The surface this nanobody covered on its target, an MmcQ/YjbR family DNA-binding protein from Actinomycetes, was made of several helices and their neighbouring loops. It was rich in acidic side chains, with hydrophobic residues set among them. All the structures here were computed rather than measured, as were the changes in binding, which reflect how a structure prediction model judged each variant's interface.

Target sequence: MATVADVRWLGSSLERSYEVFVRGRLKFRVGSIVYVAFSLDETEMGFGFPKEERAALVASAPDRFHMPRESEMRFNWVESSLAALDPIEACEFVVDAWRLCVPKKVAAAYDLTHPDGPGPDRPETGPETGGER

Starting nanobody: EVQLVESGGGVVQPGGSLRLSCAASGFSLRFYAMYWYRQAAGIERELIARIYSSGSTHYVDSVKGRFTISRDNSENTMYLQMNSLRAEDTGLYYCAKRDHSTPSTSPRIWGQGTLVTVSS

Structure prediction before any mutation:
């Protein structure tokens, strides 16, 4: 259902976000924090998610989400098959992961300009209706 | 296991105020975007307000300036303060959360709703 292509544009467009490749794996970062990482075959997406809520998420849909490997259990992190995600849903997880690693003011500025959440951006050009008198 | 329970609805005169509550269980609401919807008779549910995990809020134009969404994370409860109520605000009010058990963003987990009646 979702693919890397459905979310990749966010990795370079969210404020303070950039993409890197580490040993062939695509990752999204803010500063030194990796908030999204893909498997080498691009079928799996790991993403920042509150560890306090992670067990409940996995339990609610164990066919869609799974716990990270042992070395990652201490981080705010969870994993999903991309095929188990709807494309818009995958974008929402990416933006939510990004919110965990930026200052609240940065996240709030995004929320004000994206009231419907992440999705295919229509340019929110200035008031196409209100710019003329 | 995830449940939302609305309360605080009632009958109020135009210009009056009500405060709705949405008690959450099975998750910590501070980590999620949360929503208020309303449904008047014969109309589809409409989104009226949302609060993001950042604490940012958004309102539709018909309620902006009159309604305030907030939350108390220690009580795991979201609120809707409704002031300057009008007859057209009458309806069944729902809080909602995204349902992560399905691969779509359209499904919501809903409460039962609480009825608000604004009448003279």
């Amino acid at each position: 259902m979702a693919t890397v292509a459905d979310v990749r544009w966010l990795g370079s467009s969210l404020e303070r976000s950039y993409e890197v490749f580490v040993r062939g794996r695509l990752k999204f970062r803010v500063g030194s924090i990796v908030y999204v990482a893909f498997s080498l075959d691009e079928t799996e997406m790991g993403f920042g998610f509150p560890k306090e809520e992670r067990a409940a998420l996995v339990a609610s849909a164990p066919d869609r989400f799974h716990m990270p490997r042992e070395s990652e259990m201490r981080f705010n992190w969870v994993e999903s098959s991309l095929a188990a995600l709807d494309p818009i849903e995958a974008c929402e997880f990416v933006v939510d992961a990004w919110r965990l690693c930026v200052p609240k003011k940065v996240a709030a500025a995004y929320d004000l300009t994206h009231p419907d959440g992440p999705g295919p951006d229509r340019p929110e050009t200035g008031p196409e209706t209100g710019g003329e008198r | 296991e995830v449940q939302l329970v609305e309360s605080g609805g009632g009958v109020v005169q135009p210009g009056g105020s009500l405060r709705l509550s949405c008690a959450a269980s099975g998750f910590s609401l501070r980590f999620y975007a949360m929503y208020w919807y309303r449904q008047a008779a014969g109309i589809e549910r409409e989104l009226i307000a949302r609060i993001y995990s950042s604490g940012s809020t958004h309102y539709v134009d018909s309620v902006k300036g009159r309604f305030t969404i907030s939350r108390d994370n220690s009580e795991n409860t979201m609120y809707l303060q409704m002031n300057s109520l009008r007859a057209e605000d009458t309806g069944l009010y729902y809080c909602a959360k995204r349902d992560h058990s399905t691969p779509s963003t359209s499904p919501r987990i809903w409460g039962q709703g609480t009825l608000v009646t604004v009448s003279s």

Residues are numbered sequentially along each chain, without an antibody numbering scheme. Each candidate was made from, and compared with, the best design up to that point, called the parent sequence.

## Candidate 1: R98Y

R98, in the binder's CDR3, lay against target E89 and formed salt bridges with both E89 and E92. Swapping it for tyrosine was expected to hurt badly. The model could no longer place the binder with confidence, plausibly because a neutral ring cannot supply the positive charge that paired with those glutamates.

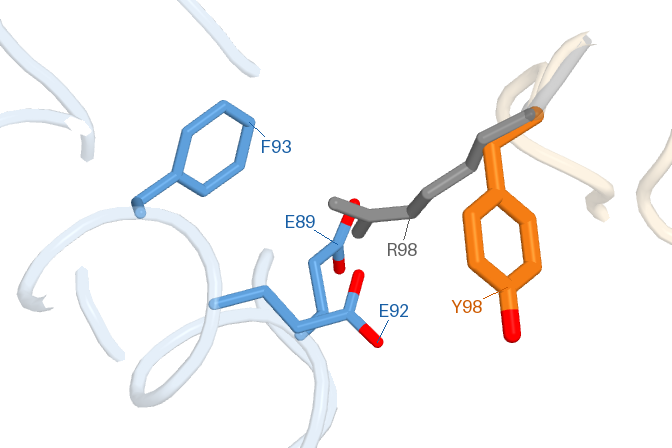
R98Y laid onto the parent's pose near target E89, E92 and F93, with the old side chain gray, the new one orange and target residues blue. Only one of the repeated predictions is pictured each time, with dashes for its possible hydrogen bonds; the text goes by what most predictions agree on, which may be fewer bonds.

## Candidate 2: S54Y

In CDR2, S54 made a hydrogen bond to target D111. With tyrosine there, the nanobody was less likely to bind, by the model. No reliable pose emerged. Tyrosine also has a hydroxyl, but carries it much farther from the backbone, probably too far for a site that serine already reached.

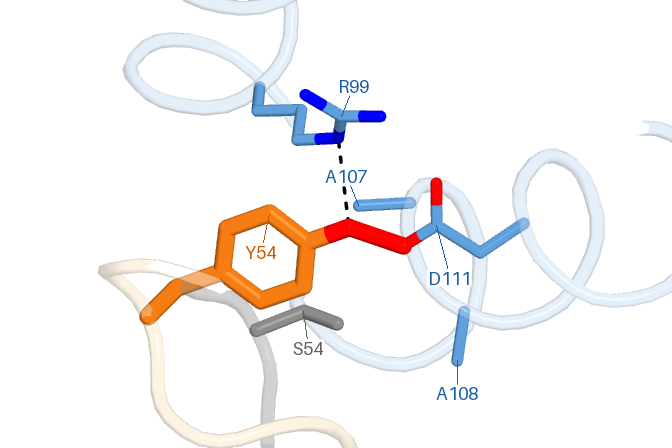
S54Y beside target R99, A107, A108 and D111.

## Candidate 3: S101I

This swap put isoleucine in place of CDR3's S101, which only grazed target S60, A61 and R64. Predicted binding became far less likely. The pose was uncertain, and the serine's faint contacts did not explain so large an effect, though a branched hydrophobic residue may have suited the loop poorly.

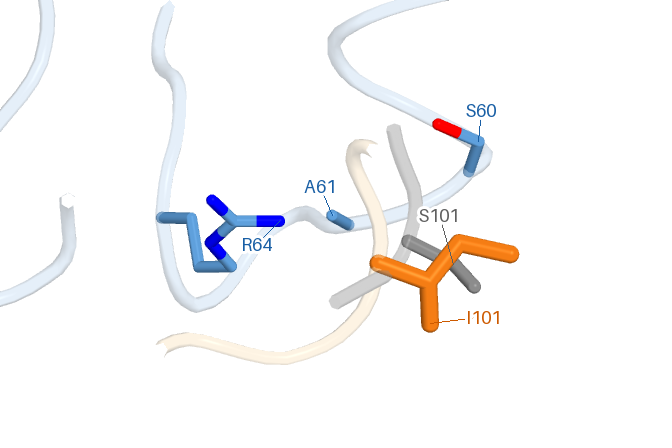
S101I with target S60, A61 and R64.

## Candidate 4: S56D

S56 of CDR2, in light contact with target A108 and D111, became aspartate. The model rated this candidate much less likely to bind and gave it no dependable placement. Repulsion between the new carboxylate and D111 may have contributed, as may the loss of a small neutral residue.

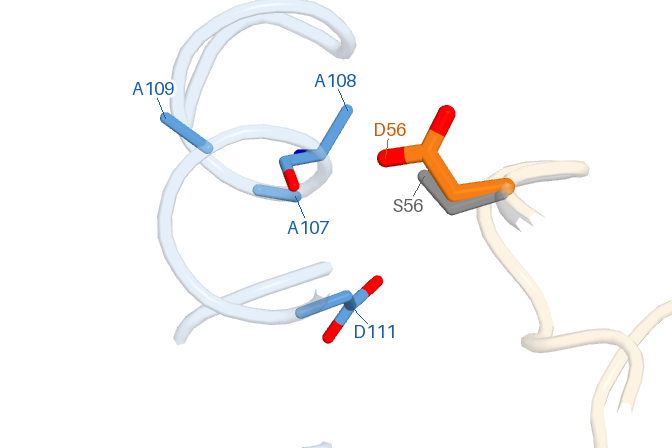
S56D laid onto the parent's pose, near target A107, A108, A109 and D111.

## Candidate 5: R98L

Leucine replaced binder R98, the salt-bridge partner of target E89 and E92. The swap was expected to hurt a great deal, and it left the docking uncertain. An aromatic and an aliphatic replacement had now fared alike, suggesting that hydrophobic bulk could not stand in for arginine's charge and reach.

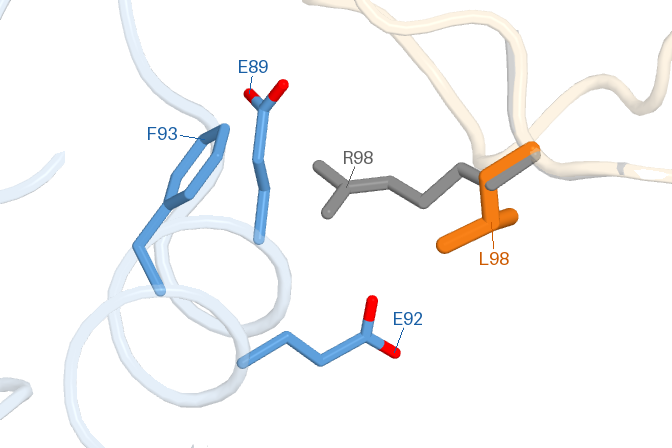
R98L laid onto the parent's pose, near target E89, E92 and F93.

## Candidate 6: S56R

Binder S56, which brushed target A108 and D111, was changed to arginine. By the model, binding was far less likely, and there was no trustworthy pose to inspect. Since both charges had done poorly here, simple electrostatics with D111 could not be the whole explanation. The position more likely favored something small and neutral.

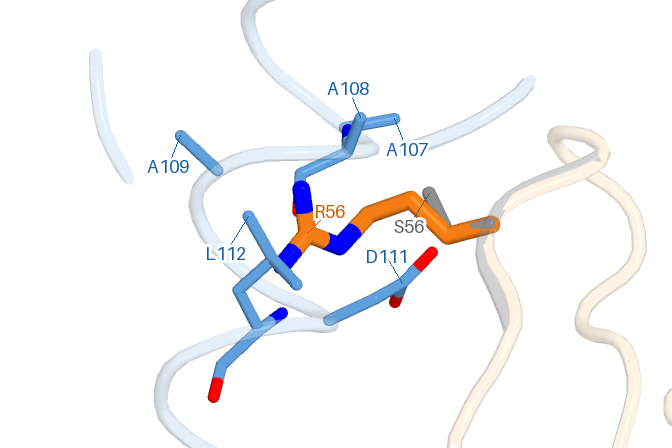
S56R laid onto the parent's pose, near target A107, A108, A109, D111 and L112.

## Candidate 7: R50K

R50 in CDR2 hydrogen-bonded to the backbone of target P115 and rested against D116, with which it formed a salt bridge. Changing it to lysine was expected to help. The pose shifted, and K50 held no consistent contact with the target. Lost contacts do not explain a gain, but the smaller side chain may have let the binder settle better elsewhere. R50K was carried forward into the parent sequence.

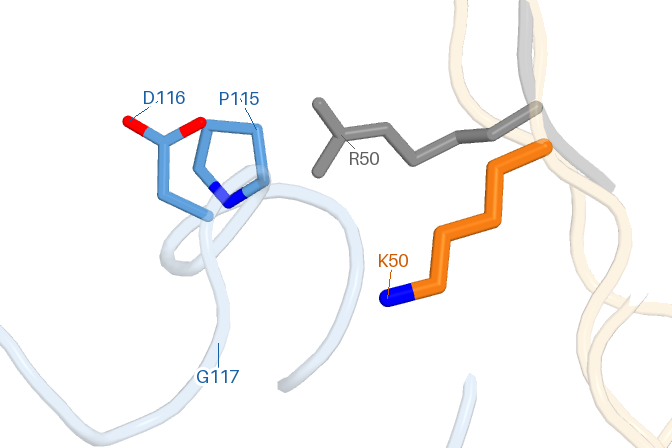
R50K with target P115, D116 and G117.

## Candidate 8: F27N

Asparagine replaced F27, a CDR1 residue that made only glancing contact with target E53. This candidate was much less likely to bind, by the model, which found no convincing arrangement for the pair. A phenylalanine at this position often packs into the nanobody's own fold, so the swap may have unsettled CDR1.

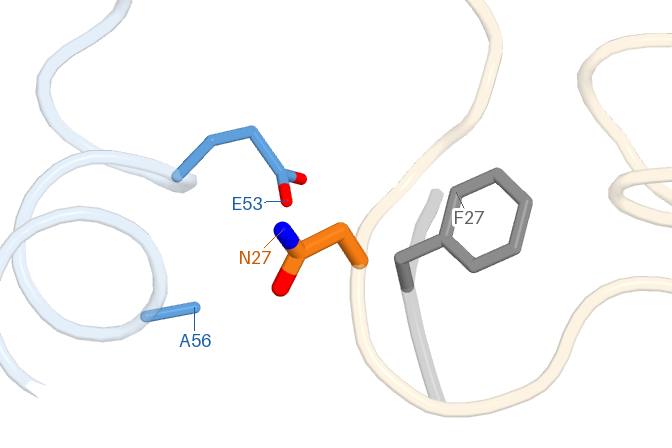
F27N near target E53 and A56.

## Candidate 9: Y52F

Y52 of CDR2 lay against target D111 in the parent sequence, and the swap to phenylalanine removed only its hydroxyl. That was expected to help greatly. F52 kept the D111 contact and also packed against target P115. Elsewhere, binder T105 gained contact with target E92, while binder F31 lost touch with target E52.

The tyrosine's original hydrogen bonds to the backbone of target H114 and P115 had already gone after R50K. Its hydroxyl may therefore have been left without a partner, whereas a plain ring could sit comfortably against proline. The parent sequence became R50K + Y52F.

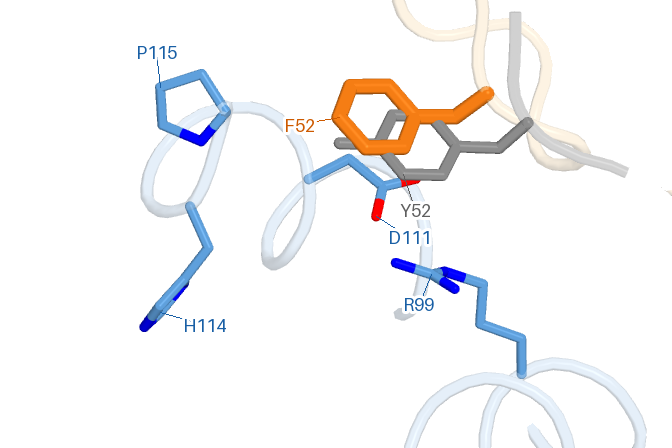
Y52F among target R99, D111, H114 and P115.

## Candidate 10: T105V

T105 in CDR3 rested on target I88, E89 and E92, and was swapped for valine, which has nearly the same shape. Predicted binding was essentially unchanged. V105 kept I88 and E89 but lost E92, suggesting that neither the hydroxyl nor that contact mattered much. The parent sequence kept its threonine.

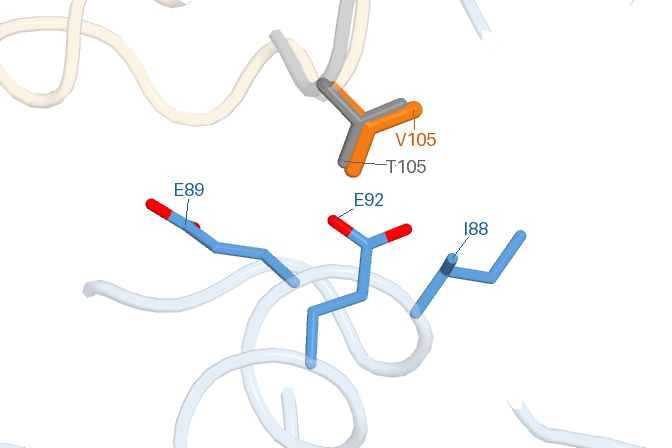
T105V with target I88, E89 and E92.

## Candidate 11: S101K

Binder S101, by now packed against target S60, became lysine. The model found this candidate about as likely to bind as the parent sequence, and it was not adopted. K101 only skimmed target S60, A61 and R64. Binder H100 gained packing with target F65 and a hydrogen bond to E89, binder P103 reached target L85, and binder T105 lost target E92. The flexible lysine could probably turn toward solvent, with the small rearrangements cancelling out.

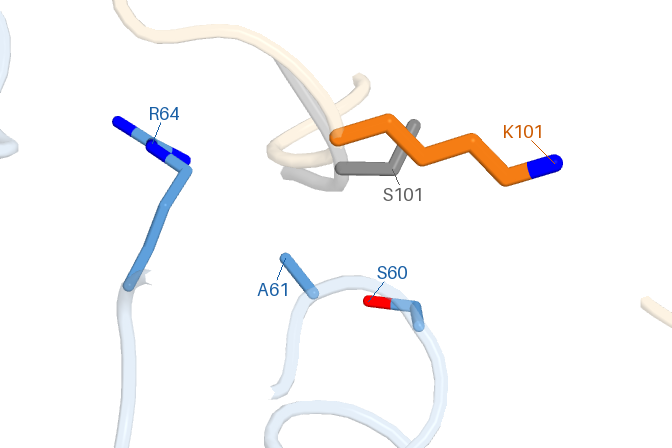
S101K with target S60, A61 and R64.

## Candidate 12: S28D

S28 in CDR1 held target E53 through both a backbone and a side-chain hydrogen bond. An aspartate there was expected to hurt. D28 kept the backbone bond but set a negative charge beside E53, and trading a hydrogen bond for repulsion was the likely cause. Farther off, binder R98 lost its salt bridge to target E89 and binder T105 lost target E92, although binder H100 gained target F65.

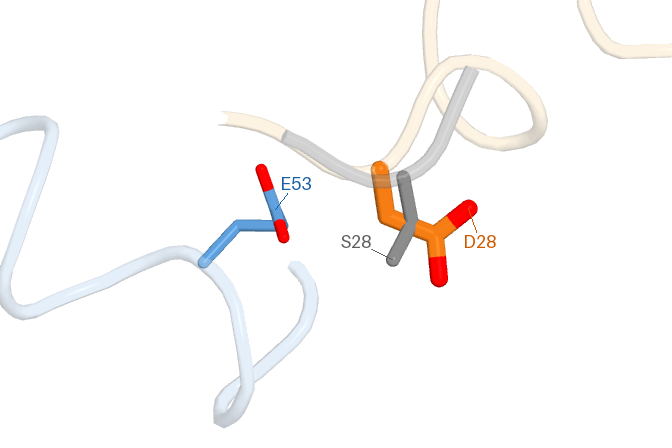
S28D beside target E53.

## Candidate 13: Y32D

Aspartate replaced CDR1's Y32, which both leaned on target E53 and hydrogen-bonded to it. Binding became far less likely, by the model. D32 made no lasting contact, and binder S28 also lost its side-chain hydrogen bond to E53. The short acid presumably lacked the ring's reach and was unwelcome near the glutamate.

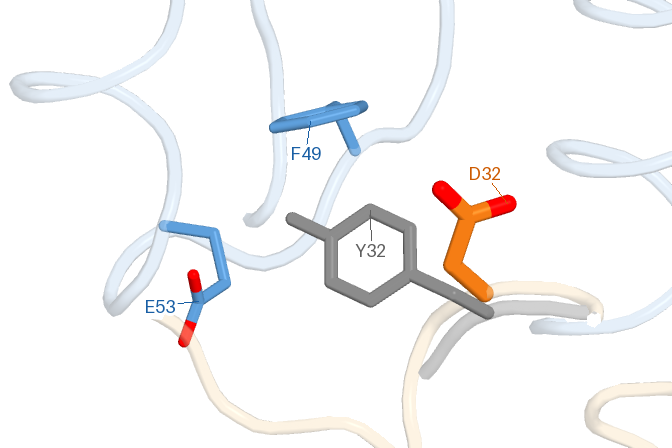
Y32D with target F49 and E53.

## Candidate 14: S101Y

Binder S101, resting on target S60, was changed to tyrosine. This swap was expected to hurt severely. Y101 still touched S60, but binder T105 came away from target E89 and E92. Taken with isoleucine on an earlier parent and the tolerated lysine, this suggested that the loop accommodated flexible, polar length better than rigid or branched bulk.

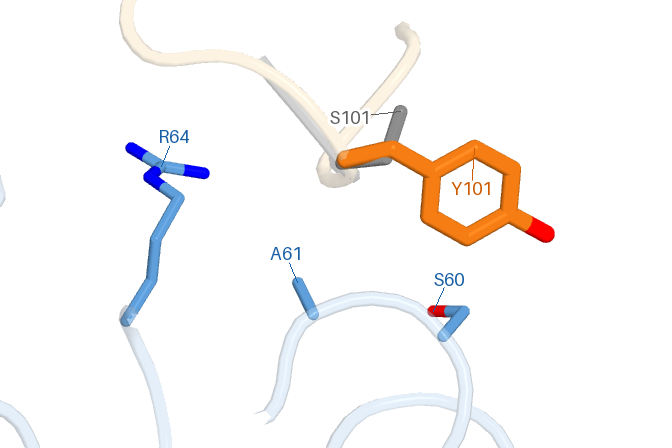
S101Y with target S60, A61 and R64.

## Candidate 15: S28F

Phenylalanine took the place of binder S28, a hydrogen-bond partner of target E53. The resulting nanobody was far less likely to bind, by the model, and its position on the target was unresolved. Like aspartate, phenylalanine has no side-chain donor to offer E53, and its bulk may have added to the cost.

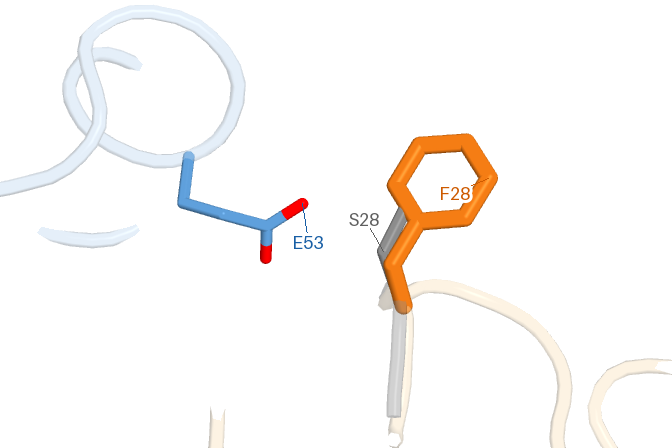
S28F laid onto the parent's pose, beside target E53.

## Candidate 16: P103W

P103 in CDR3 sat against target R64 and was swapped for tryptophan. The model judged binding less likely. W103 spread over target M1, A84, L85 and D86, but binder R98 lost its salt bridge to target E89, and binder T105 lost target E89 and E92. The new packing seemed to come at the expense of the rest of the loop, perhaps because proline had helped set its shape.

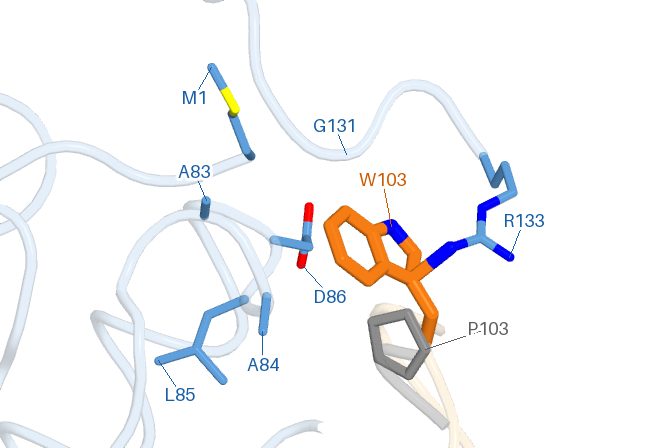
P103W with nearby target residues including M1, A84, L85 and D86.

## Candidate 17: P107A

Alanine replaced P107, a CDR3 residue with no persistent contact to the target. The swap was expected to help, and it was kept. A107 did not engage the target either, and binder R98 lost its salt bridge to target E92 while retaining the one to E89. The contacts did not explain the gain, though freeing the backbone from proline's constraint may have eased the loop.

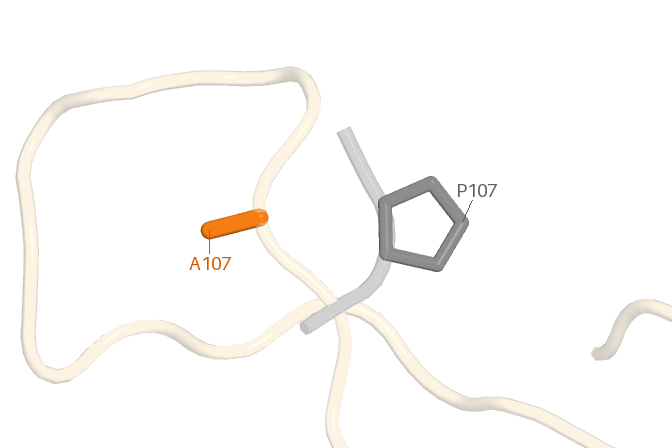
P107A with the old binder laid onto the new pose and no target residue close enough to be drawn.

## The final design

The best design was R50K + Y52F + P107A. By the model it was far more likely to bind than the starting nanobody, and its interface was predicted with confidence. In that structure, binder K50 made a hydrogen bond to the backbone of target P115.

Final sequence: EVQLVESGGGVVQPGGSLRLSCAASGFSLRFYAMYWYRQAAGIERELIAKIFSSGSTHYVDSVKGRFTISRDNSENTMYLQMNSLRAEDTGLYYCAKRDHSTPSTSARIWGQGTLVTVSS

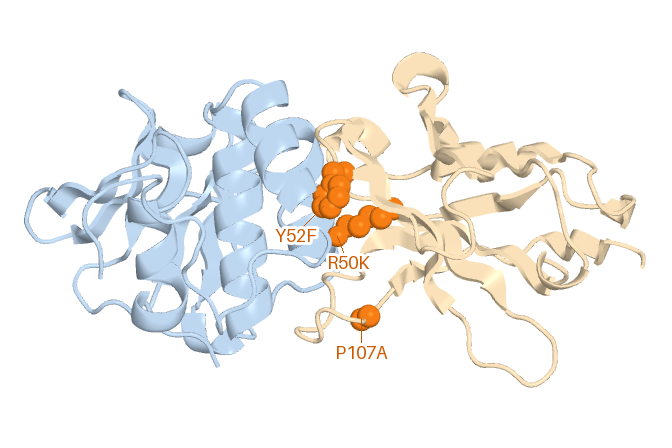
The whole final complex, with the target pale blue, the binder pale orange and the side chains changed by R50K + Y52F + P107A as orange spheres.

## What this target wanted from a binder

In CDR1, the predictions favored neutral hydrogen-bond donors around target E53, supplied by binder S28 and Y32, with F31 packing alongside. Acids at binder positions 28 and 32 were disfavored, as was a bulky ring at 28. Binder F27 was worth keeping despite its slight contact, probably to support the loop.

In CDR2, they favored lysine over arginine at 50 and, with that lysine present, a ring without a hydroxyl at 52 against target D111 and P115. Serine at binder positions 54 and 56, close to the target helix bearing A108 and D111, did better than each larger or charged replacement tried.

In CDR3, they favored arginine at 98, whose salt bridge to target E89 appeared more important than the one to E92. Binder H100, never varied, packed against target L57 and F93, while either threonine or valine served at binder position 105. Binder position 101 accepted serine or lysine but not isoleucine or tyrosine, and proline was preferred to tryptophan at 103, whereas alanine was preferred to proline at 107. Overall, the predictions favored modest trimming around the existing anchors, and argued against adding acids or large hydrophobic side chains to a binder facing this acidic surface.